A binder for this site on the yeast tRNA-aminoacylation cofactor ARC1 faces a mixed chemical problem: a greasy patch of leucine, valine and methionine lies among lysines, arginines and exposed backbone. Covering such a surface means displacing water from polar groups as well as oily ones.

The target: MSDLVTKFESLIISKYPVSFTKEQSAQAAQWESVLKSGQIQPHLDQLNLVLRDNTFIVSTLYPTSTDVHVFEVALPLIKDLVASSKDVKSTYTTYRHILRWIDYMQNLLEVSSTDKLEINHDLDLPHEVIEKKKKAPAGGAADAAAKADEDVSKKAKKQDHPRGKPDEETLKKLREEAKAKKAAKKAANAKQQQEQQNKAPEKPKPSAIDFRVGFIQKAIKHPDADSLYVSTIDVGDEEGPRTVCSGLVKHFPLDAMQERYVVVVCNLKPVNMRGIKSTAMVLCGSNDDKVEFVEPPKDSKAGDKVFFEGFGDEAPMKQLNPKKKIWEHLQPHFTTNDGLEVIFKDEEEKDHPVRKLTNAKGESFKVASIANAQVR

The starting minibinder: MEEFEEKFEELKEKKDEMSPEEFIEELEELKEQAMQFAIYMGVYNIEDTEDYKRLMKELEELIEEFRKKLQ

The predicted pose of the binder on its target:
Amino acid sequence: MSDLVTKFESLIISKYPVSFTKEQSAQAAQWESVLKSGQIQPHLDQLNLVLRDNTFIVSTLYPTSTDVHVFEVALPLIKDLVASSKDVKSTYTTYRHILRWIDYMQNLLEVSSTDKLEINHDLDLPHEVIEKKKKAPAGGAADAAAKADEDVSKKAKKQDHPRGKPDEETLKKLREEAKAKKAAKKAANAKQQQEQQNKAPEKPKPSAIDFRVGFIQKAIKHPDADSLYVSTIDVGDEEGPRTVCSGLVKHFPLDAMQERYVVVVCNLKPVNMRGIKSTAMVLCGSNDDKVEFVEPPKDSKAGDKVFFEGFGDEAPMKQLNPKKKIWEHLQPHFTTNDGLEVIFKDEEEKDHPVRKLTNAKGESFKVASIANAQVR
Amino acid sequence: MEEFEEKFEELKEKKDEMSPEEFIEELEELKEQAMQFAIYMGVYNIEDTEDYKRLMKELEELIEEFRKKLQ
Repeated sequence: MSDLVTKFESLIISKYPVSFTKEQSAQAAQWESVLKSGQIQPHLDQLNLVLRDNTFIVSTLYPTSTDVHVFEVALPLIKDLVASSKDVKSTYTTYRHILRWIDYMQNLLEVSSTDKLEINHDLDLPHEVIEKKKKAPAGGAADAAAKADEDVSKKAKKQDHPRGKPDEETLKKLREEAKAKKAAKKAANAKQQQEQQNKAPEKPKPSAIDFRVGFIQKAIKHPDADSLYVSTIDVGDEEGPRTVCSGLVKHFPLDAMQERYVVVVCNLKPVNMRGIKSTAMVLCGSNDDKVEFVEPPKDSKAGDKVFFEGFGDEAPMKQLNPKKKIWEHLQPHFTTNDGLEVIFKDEEEKDHPVRKLTNAKGESFKVASIANAQVR
Repeated sequence: MEEFEEKFEELKEKKDEMSPEEFIEELEELKEQAMQFAIYMGVYNIEDTEDYKRLMKELEELIEEFRKKLQ
């Protein structure tokens, strides 16, 4: 299996340029992190979805080293799943796009007949149901791509490889579908927002924020932003690690980011930062002079719940509504005490004017040296 | 912030391709995205910069201008 990279390079070197866009580089880093953590098997649904929407893993029209690295792990996993399956047709239905890709890769790389997956091309698989919720190229719940998107070119695919100008009818259809998709998203947001307004005349509670211990598996400099790192952070999600953009380049060298436990905010509305979607935020303490990580206690694990004292039994919101400005109302209360512990300070609450950031064991979270820090 | 300033200029170039209601919706979405970007930048304190303040002011003024056109 390790010689597959050598064989791939000998077959490919003169044939395909290897130049990634910023999004492709982030996707490659995320999959390499999944490989390093041994989490390919729990990510098979995500891999299948990526391969439904893309010919190869990082949205290229040709295989890359990422395809080879994932293939080396995925081939034996799929062979075992097929061999142990009590309903082979169901297994083929579940992983049909992975199986298409495996068939291509194993023939390209001339995998031996003993290592090869024997693929039954004669199975009559049911038509795939395409859900129109959302499409995540990497990460998130395994949602099927919207059915209408298969009839309409994806904006990234169209912009990378224009085949010519669509006629006016095709352009109008694309605009109407984009308008309908946006209208449906807005209607769902408005419905959720109205329920929040009915239930939230009160001052926001710090429990609304989803703090977790995270583990930075890999960080790189953002390819299109000198001030940003792009990190792959394990936050305990079953669907795998998150892509996180952080404005920390001026404060930490790249090697200080690597393989570090941090505290992350996990329920902010995602944002694209120079073309890379960020889905969590690393929590730091700062003053006018310096920035420090908020450091989890010894033996913390990715996914550990982090909360202010008294709020440990409350569930965070699924996603903070930006219109409610919950983060903006709460963040000024986050600081550090003279013991360098992260606290929530609310002198208007007479019974509990100070609450420590803690874990289930009651251990505190600290910065290295900044008392009375801004924490955000 | 340059990314959001570029998107703002791009959106203004496309205003005649959409209804005033759609244009307001696009402006509100861009404003929300810029606010979220500022939160994610963390200790950079983007909210305190003149570029951020200027973009937010220009977005609000244009949204208000087009809301008056709907009256």

The binder has 71 residues, so every higher number below belongs to the target. All structures and outcomes were computed, with no binding measurements behind them. Each mutant was built on the template, meaning the best design up to that point.

## Mutant 1

Against the starting template, Phe4Asp + Glu25Lys + Glu26Tyr + Ile39Lys was predicted to make a poorer binder. Ile39, on the second helix, had rested against Leu268 and Trp327. Lysine kept those contacts and paired with Glu328, but probably suited its oily neighbors less. The binder also moved, losing the Glu25–Lys186 salt bridge and Glu3's hold on Arg274.

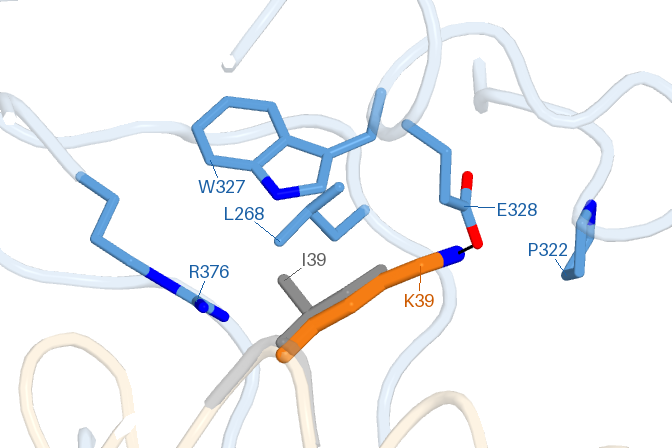
Ile39Lys near Leu268, Trp327 and Glu328, with the old binder overlaid on the new pose; old side chains are gray, new ones orange and target residues blue. The close-ups each come from a single predicted structure, whose polar contacts are dashed; the description keeps to bonds found in a majority of the models.

## Mutant 2

With Glu26Gln + Glu32Tyr + Gln36Phe + Gly42Pro in place, the modelled binder fell far below the template. It could not be placed reliably, so explanations are tentative. Tyrosine could not replace Glu32's salt bridges to Lys269 and Lys323, and proline may have distorted the loop where Gly42's backbone bonded to Arg376.

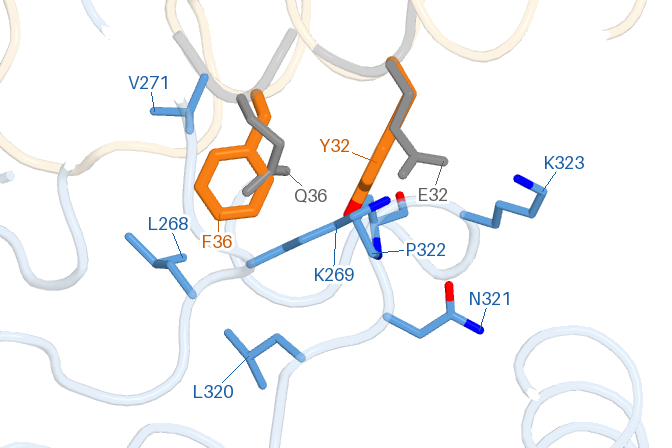
Glu32Tyr and Gln36Phe laid onto the earlier pose, near Lys269, Pro322 and Lys323.

## Mutant 3

For Glu3Gln + Met35Gln + Tyr40Phe, predicted affinity increased. Phe40 gave up tyrosine's hydrogen bonds to the target backbone but stayed nestled among Leu268, Lys269, Val271, Met273, Ser278 and Ala280, suggesting that the ring mattered more than the hydroxyl. Gln35 hydrogen-bonded to Lys325, which methionine had only grazed, and Gln3 added a bond to Asn272's backbone. All three mutations entered the template.

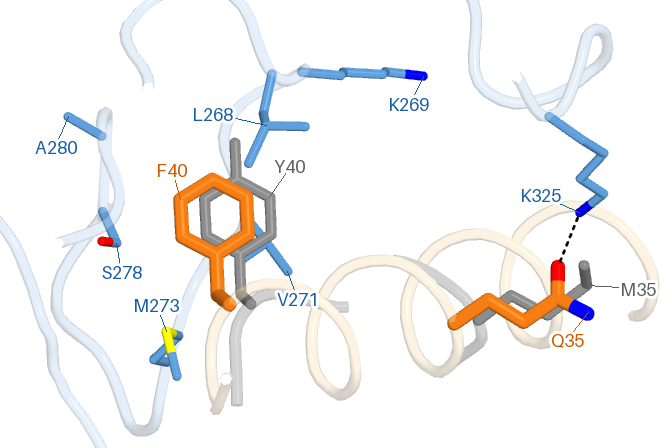
Tyr40Phe and Met35Gln with Leu268, Val271, Met273 and Lys325.

## Mutant 4

Next came Glu17Ala + Glu22Arg + Glu29Asp + Ala38Leu, and computed binding worsened sharply. Only Ala38 had been in steady contact, through a backbone hydrogen bond to Arg376. With leucine that bond vanished and the binder repositioned, losing its salt bridges to Lys186 and Lys323. The larger side chain may not have fitted.

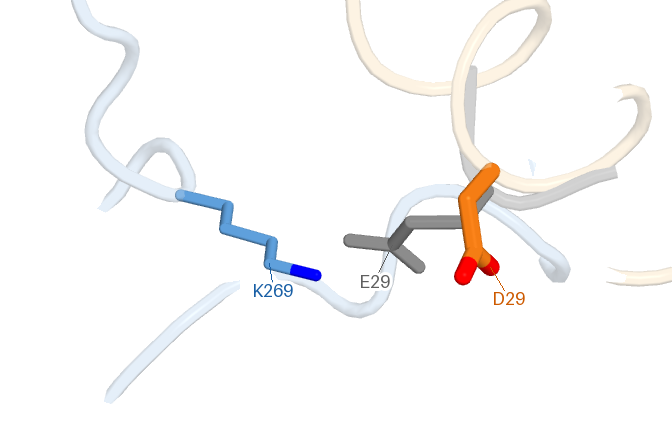
Glu29Asp beside Lys269.

## Mutant 5

Under Phe37Tyr + Ile39Gly + Glu47Asp, recognition of the target was predicted to deteriorate badly, and no dependable complex emerged. Glycine removed the side chain covering Leu268 and Trp327, and tends to loosen helices. The other mutations added a hydroxyl to the ring touching Met273 and shortened an acid paired with Arg376. Any of these could have contributed.

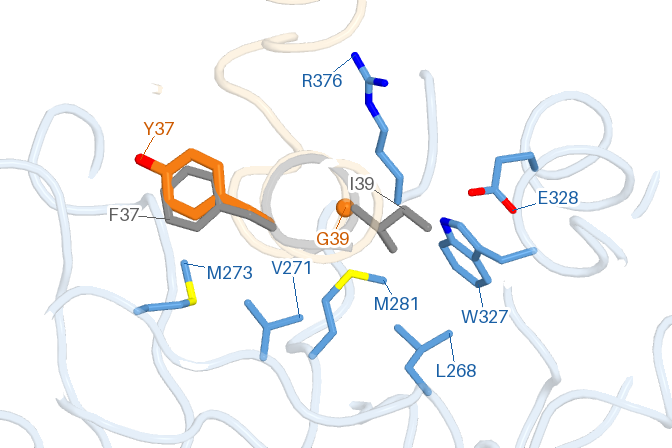
Ile39Gly and Phe37Tyr near Leu268, Met273 and Trp327.

## Mutant 6

Following Gln3Leu + Glu32Tyr + Phe40Leu, the binder was expected to bind much more weakly. Leu40 retained Val271 and Met273 and reached Met281, but left the rest of the ring's pocket uncovered. Tyr32 lay against Pro322 and Lys323 without glutamate's salt bridges, while Leu3 let go of Asn272 and Arg274.

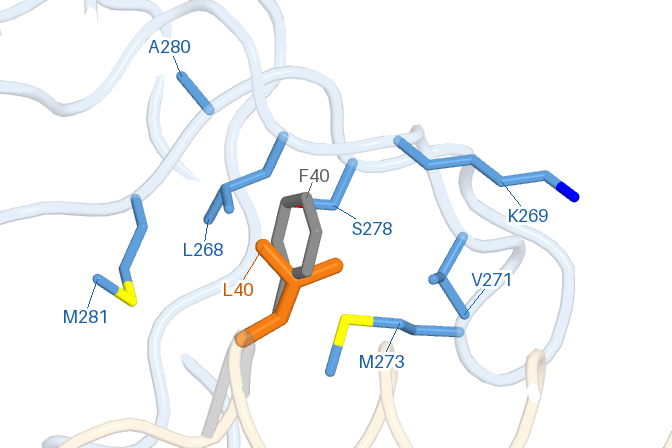
Phe40Leu among Leu268, Val271, Met273 and Met281.

## Mutant 7

Relative to the template, Gln3Ser + Glu29Gln + Phe40Trp gave a far poorer binder in the prediction. Trp40 extended to Thr279 and Met281 and hydrogen-bonded to Lys269's backbone, so its own contacts hardly explain the result. However, Gln36 lost its bond to that backbone and its contact with Val271, perhaps crowded out, and Ser3 no longer reached Arg274.

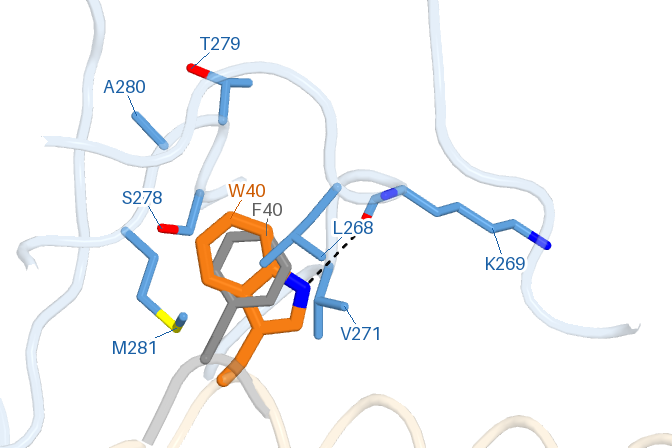
Phe40Trp with Leu268, Lys269, Thr279 and Met281.

## Mutant 8

Carrying Glu21Gln + Glu32Lys + Ala38Asp + Glu47Gln, the modelled binder underperformed the template by a wide margin. Positions 32, 38 and 47 all lost their steady contacts. Lys32 brought positive charge toward Lys269 and Lys323, plausibly turning attraction into repulsion. Arg376 lost both Glu47's salt bridge and the backbone bond from position 38.

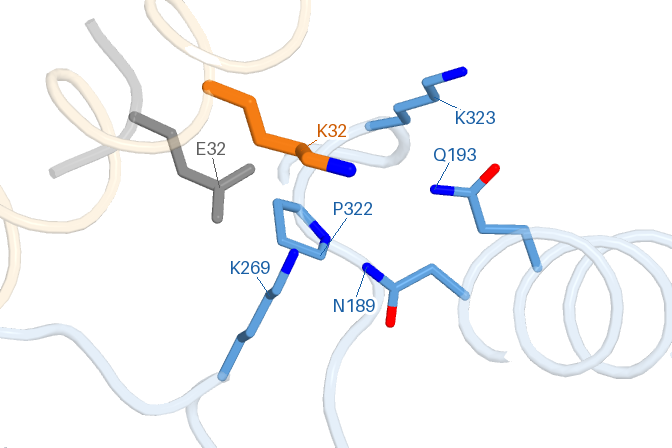
Glu32Lys near Lys269, Pro322 and Lys323.

## Mutant 9

With Gln3Glu + Glu25Ala + Gln36Met + Tyr44Glu, predicted affinity rose. Met36 traded a hydrogen bond to Lys269's backbone for broader nonpolar contact with Leu268, Lys269, Val271 and Pro322. In the loop, Glu44 formed a salt bridge with Lys250, which tyrosine had merely leaned on, and a hydrogen bond with His251.

These gains apparently outweighed Ala25's loss of Lys186 and the restored Glu3's loss of Asn272. Gln35 meanwhile switched from Lys325 to Pro322. All four mutations were carried forward.

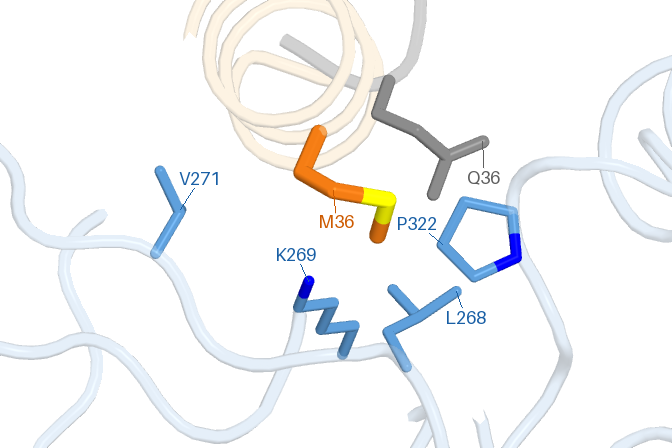
Gln36Met against Leu268, Lys269, Val271 and Pro322.

## Mutant 10

The combination Phe4Gln + Glu6Leu + Phe40Ile + Val43Ile worsened computed binding. Ile40 held only Val271 and Met273, giving up Leu268, Ser278 and Ala280, probably because a short, branched chain cannot span the pocket as a ring does. Ile43 added contacts with Leu248, His251 and Arg376, which did not rescue the mutant. Positions 4 and 6 had been marginal.

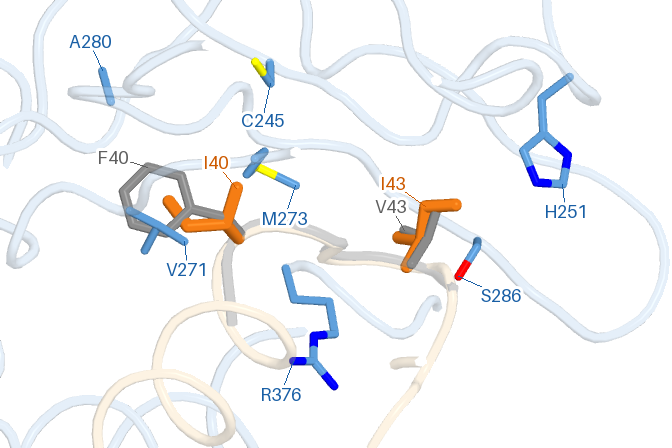
Phe40Ile and Val43Ile with Val271, Met273, His251 and Ser286.

## Mutant 11

With Phe40Leu + Asn45Asp + Glu47Lys, recognition was predicted to decline. Leucine again covered less than the ring, touching just Val271 and Met281. Asp45 exchanged hydrogen bonds with Gln374 and Arg376 for a salt bridge to Arg376, but Lys47 put a like charge beside that arginine, and Ala38's bond to it disappeared.

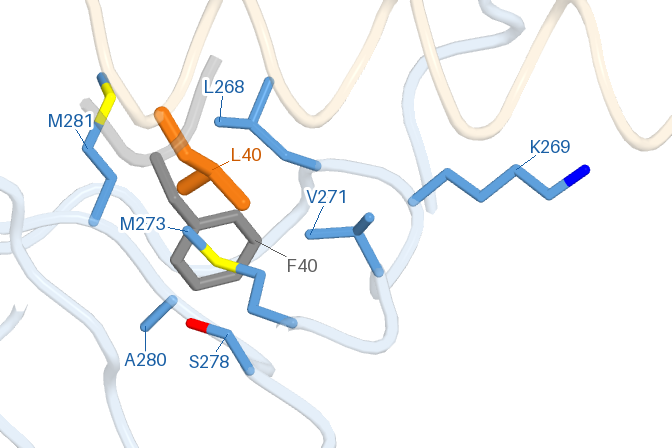
Phe40Leu near Val271, Met273 and Met281.

## Mutant 12

After Ser19Thr + Gln33Ile + Gly42Phe, expected binding was much weaker. Phe42 preserved the backbone bond to Arg376 and added contacts with Met281 and Cys284, while Gln35 slipped off Pro322. The contacts offer little explanation for so large a drop. Possibly the turn leaving the helix needs a backbone shape that glycine adopts most easily.

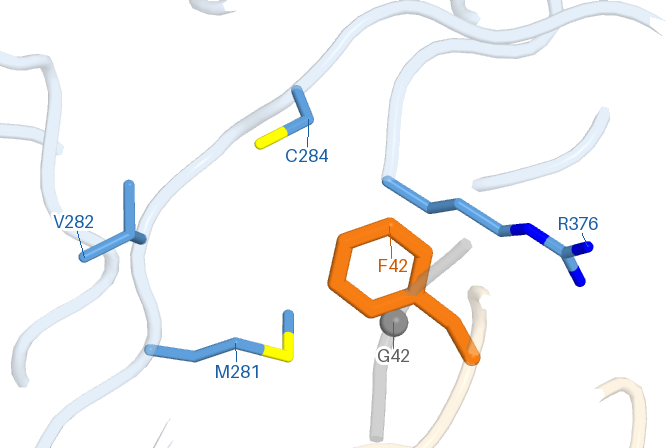
Gly42Phe beside Met281, Cys284 and Arg376.

## Mutant 13

Compared with the template, Glu26Asp + Met41Ser + Glu44Gly + Asn45Asp was predicted to yield a much poorer binder. Ser41 made a backbone hydrogen bond with Gly247 but abandoned methionine's nonpolar contacts with Leu228 and Met273. Gly44 had no side chain for Lys250 or His251. Although Asp45 paired with Arg376, the binder shifted and Glu3 left Arg274.

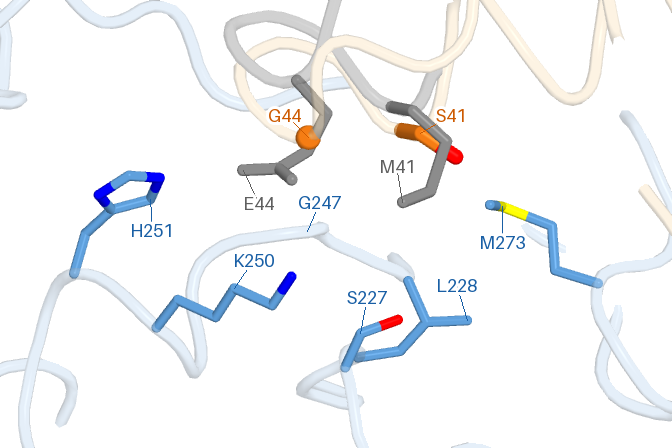
Met41Ser and Glu44Gly near Leu228, Gly247, Lys250 and His251.

## Mutant 14

With Gln33Met + Ala38Tyr + Glu44Asn installed, the modelled binder trailed the template. Shorter, neutral Asn44 still touched Gly247 but lost Lys250 and His251, although Glu47 picked up the lysine. Tyr38, like leucine and aspartate before it, lacked the backbone bond to Arg376, hinting at limited room. Met33 remained peripheral.

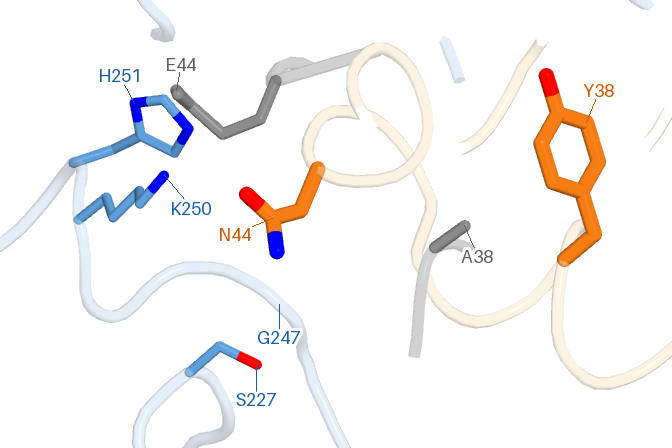
Glu44Asn and Ala38Tyr with Gly247, Lys250 and His251.

## Mutant 15

For Glu21Val + Glu22Met + Glu32Lys + Asn45Asp, predicted affinity decreased steeply. Lys32 still lay against Lys269 but could not form glutamate's salt bridge, and the binder moved, separating Gln35 from Pro322 and Glu328. Asp45 again paired with Arg376. Positions 21 and 22 had no lasting contact, making the charge reversal a likely culprit.

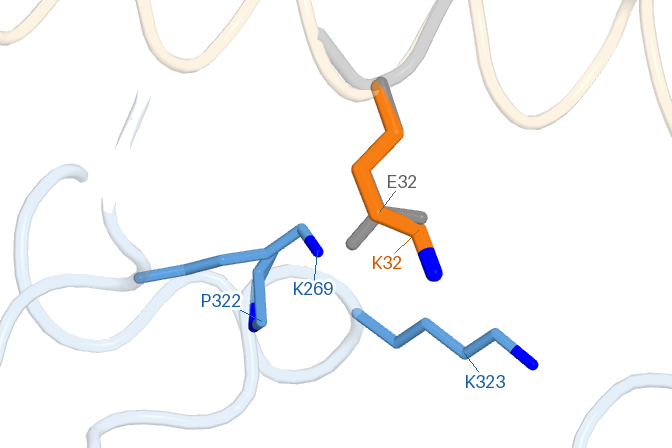
Glu32Lys near Lys269, Pro322 and Lys323, with the old binder overlaid on the new pose.

## What the target wants

The best design was mutant 9, which differed from the start by Glu25Ala + Met35Gln + Gln36Met + Tyr40Phe + Tyr44Glu and had a confidently predicted interface.

Its sequence: MEEFEEKFEELKEKKDEMSPEEFIAELEELKEQAQMFAIFMGVENIEDTEDYKRLMKELEELIEEFRKKLQ

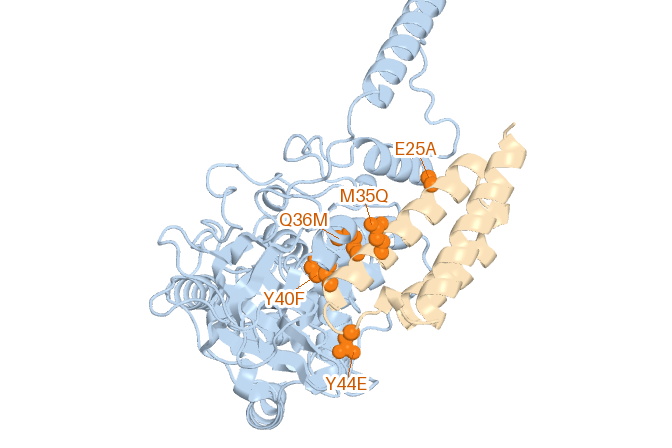
The final complex, with the target pale blue, the binder pale orange and side chains that differ from the start as orange spheres.

Because mutations always came in groups, individual preferences are inferences. The predictions favored a nonpolar core of Met36, Phe37, Ile39, Phe40 and Met41 over the target's Leu228, Leu268, Val271, Met273 and Trp327, with Val43 against Cys284, Ser286 and Val291. Position 40 did best with phenylalanine; mutants carrying leucine, isoleucine or tryptophan there all fell back.

Around the core, they favored acids facing the target's positive charges: Glu32 at Lys269, Glu44 at Lys250, Glu47 at Arg376, and Glu2 and Glu3 at Arg274. Neutral amides at 35 and 45 supplied hydrogen bonds, while little Ala38 and Gly42 offered their backbones to Arg376. The predictions argued against lysine at 32 or 47, larger residues at 38 or 42, and shrinking or charging the core.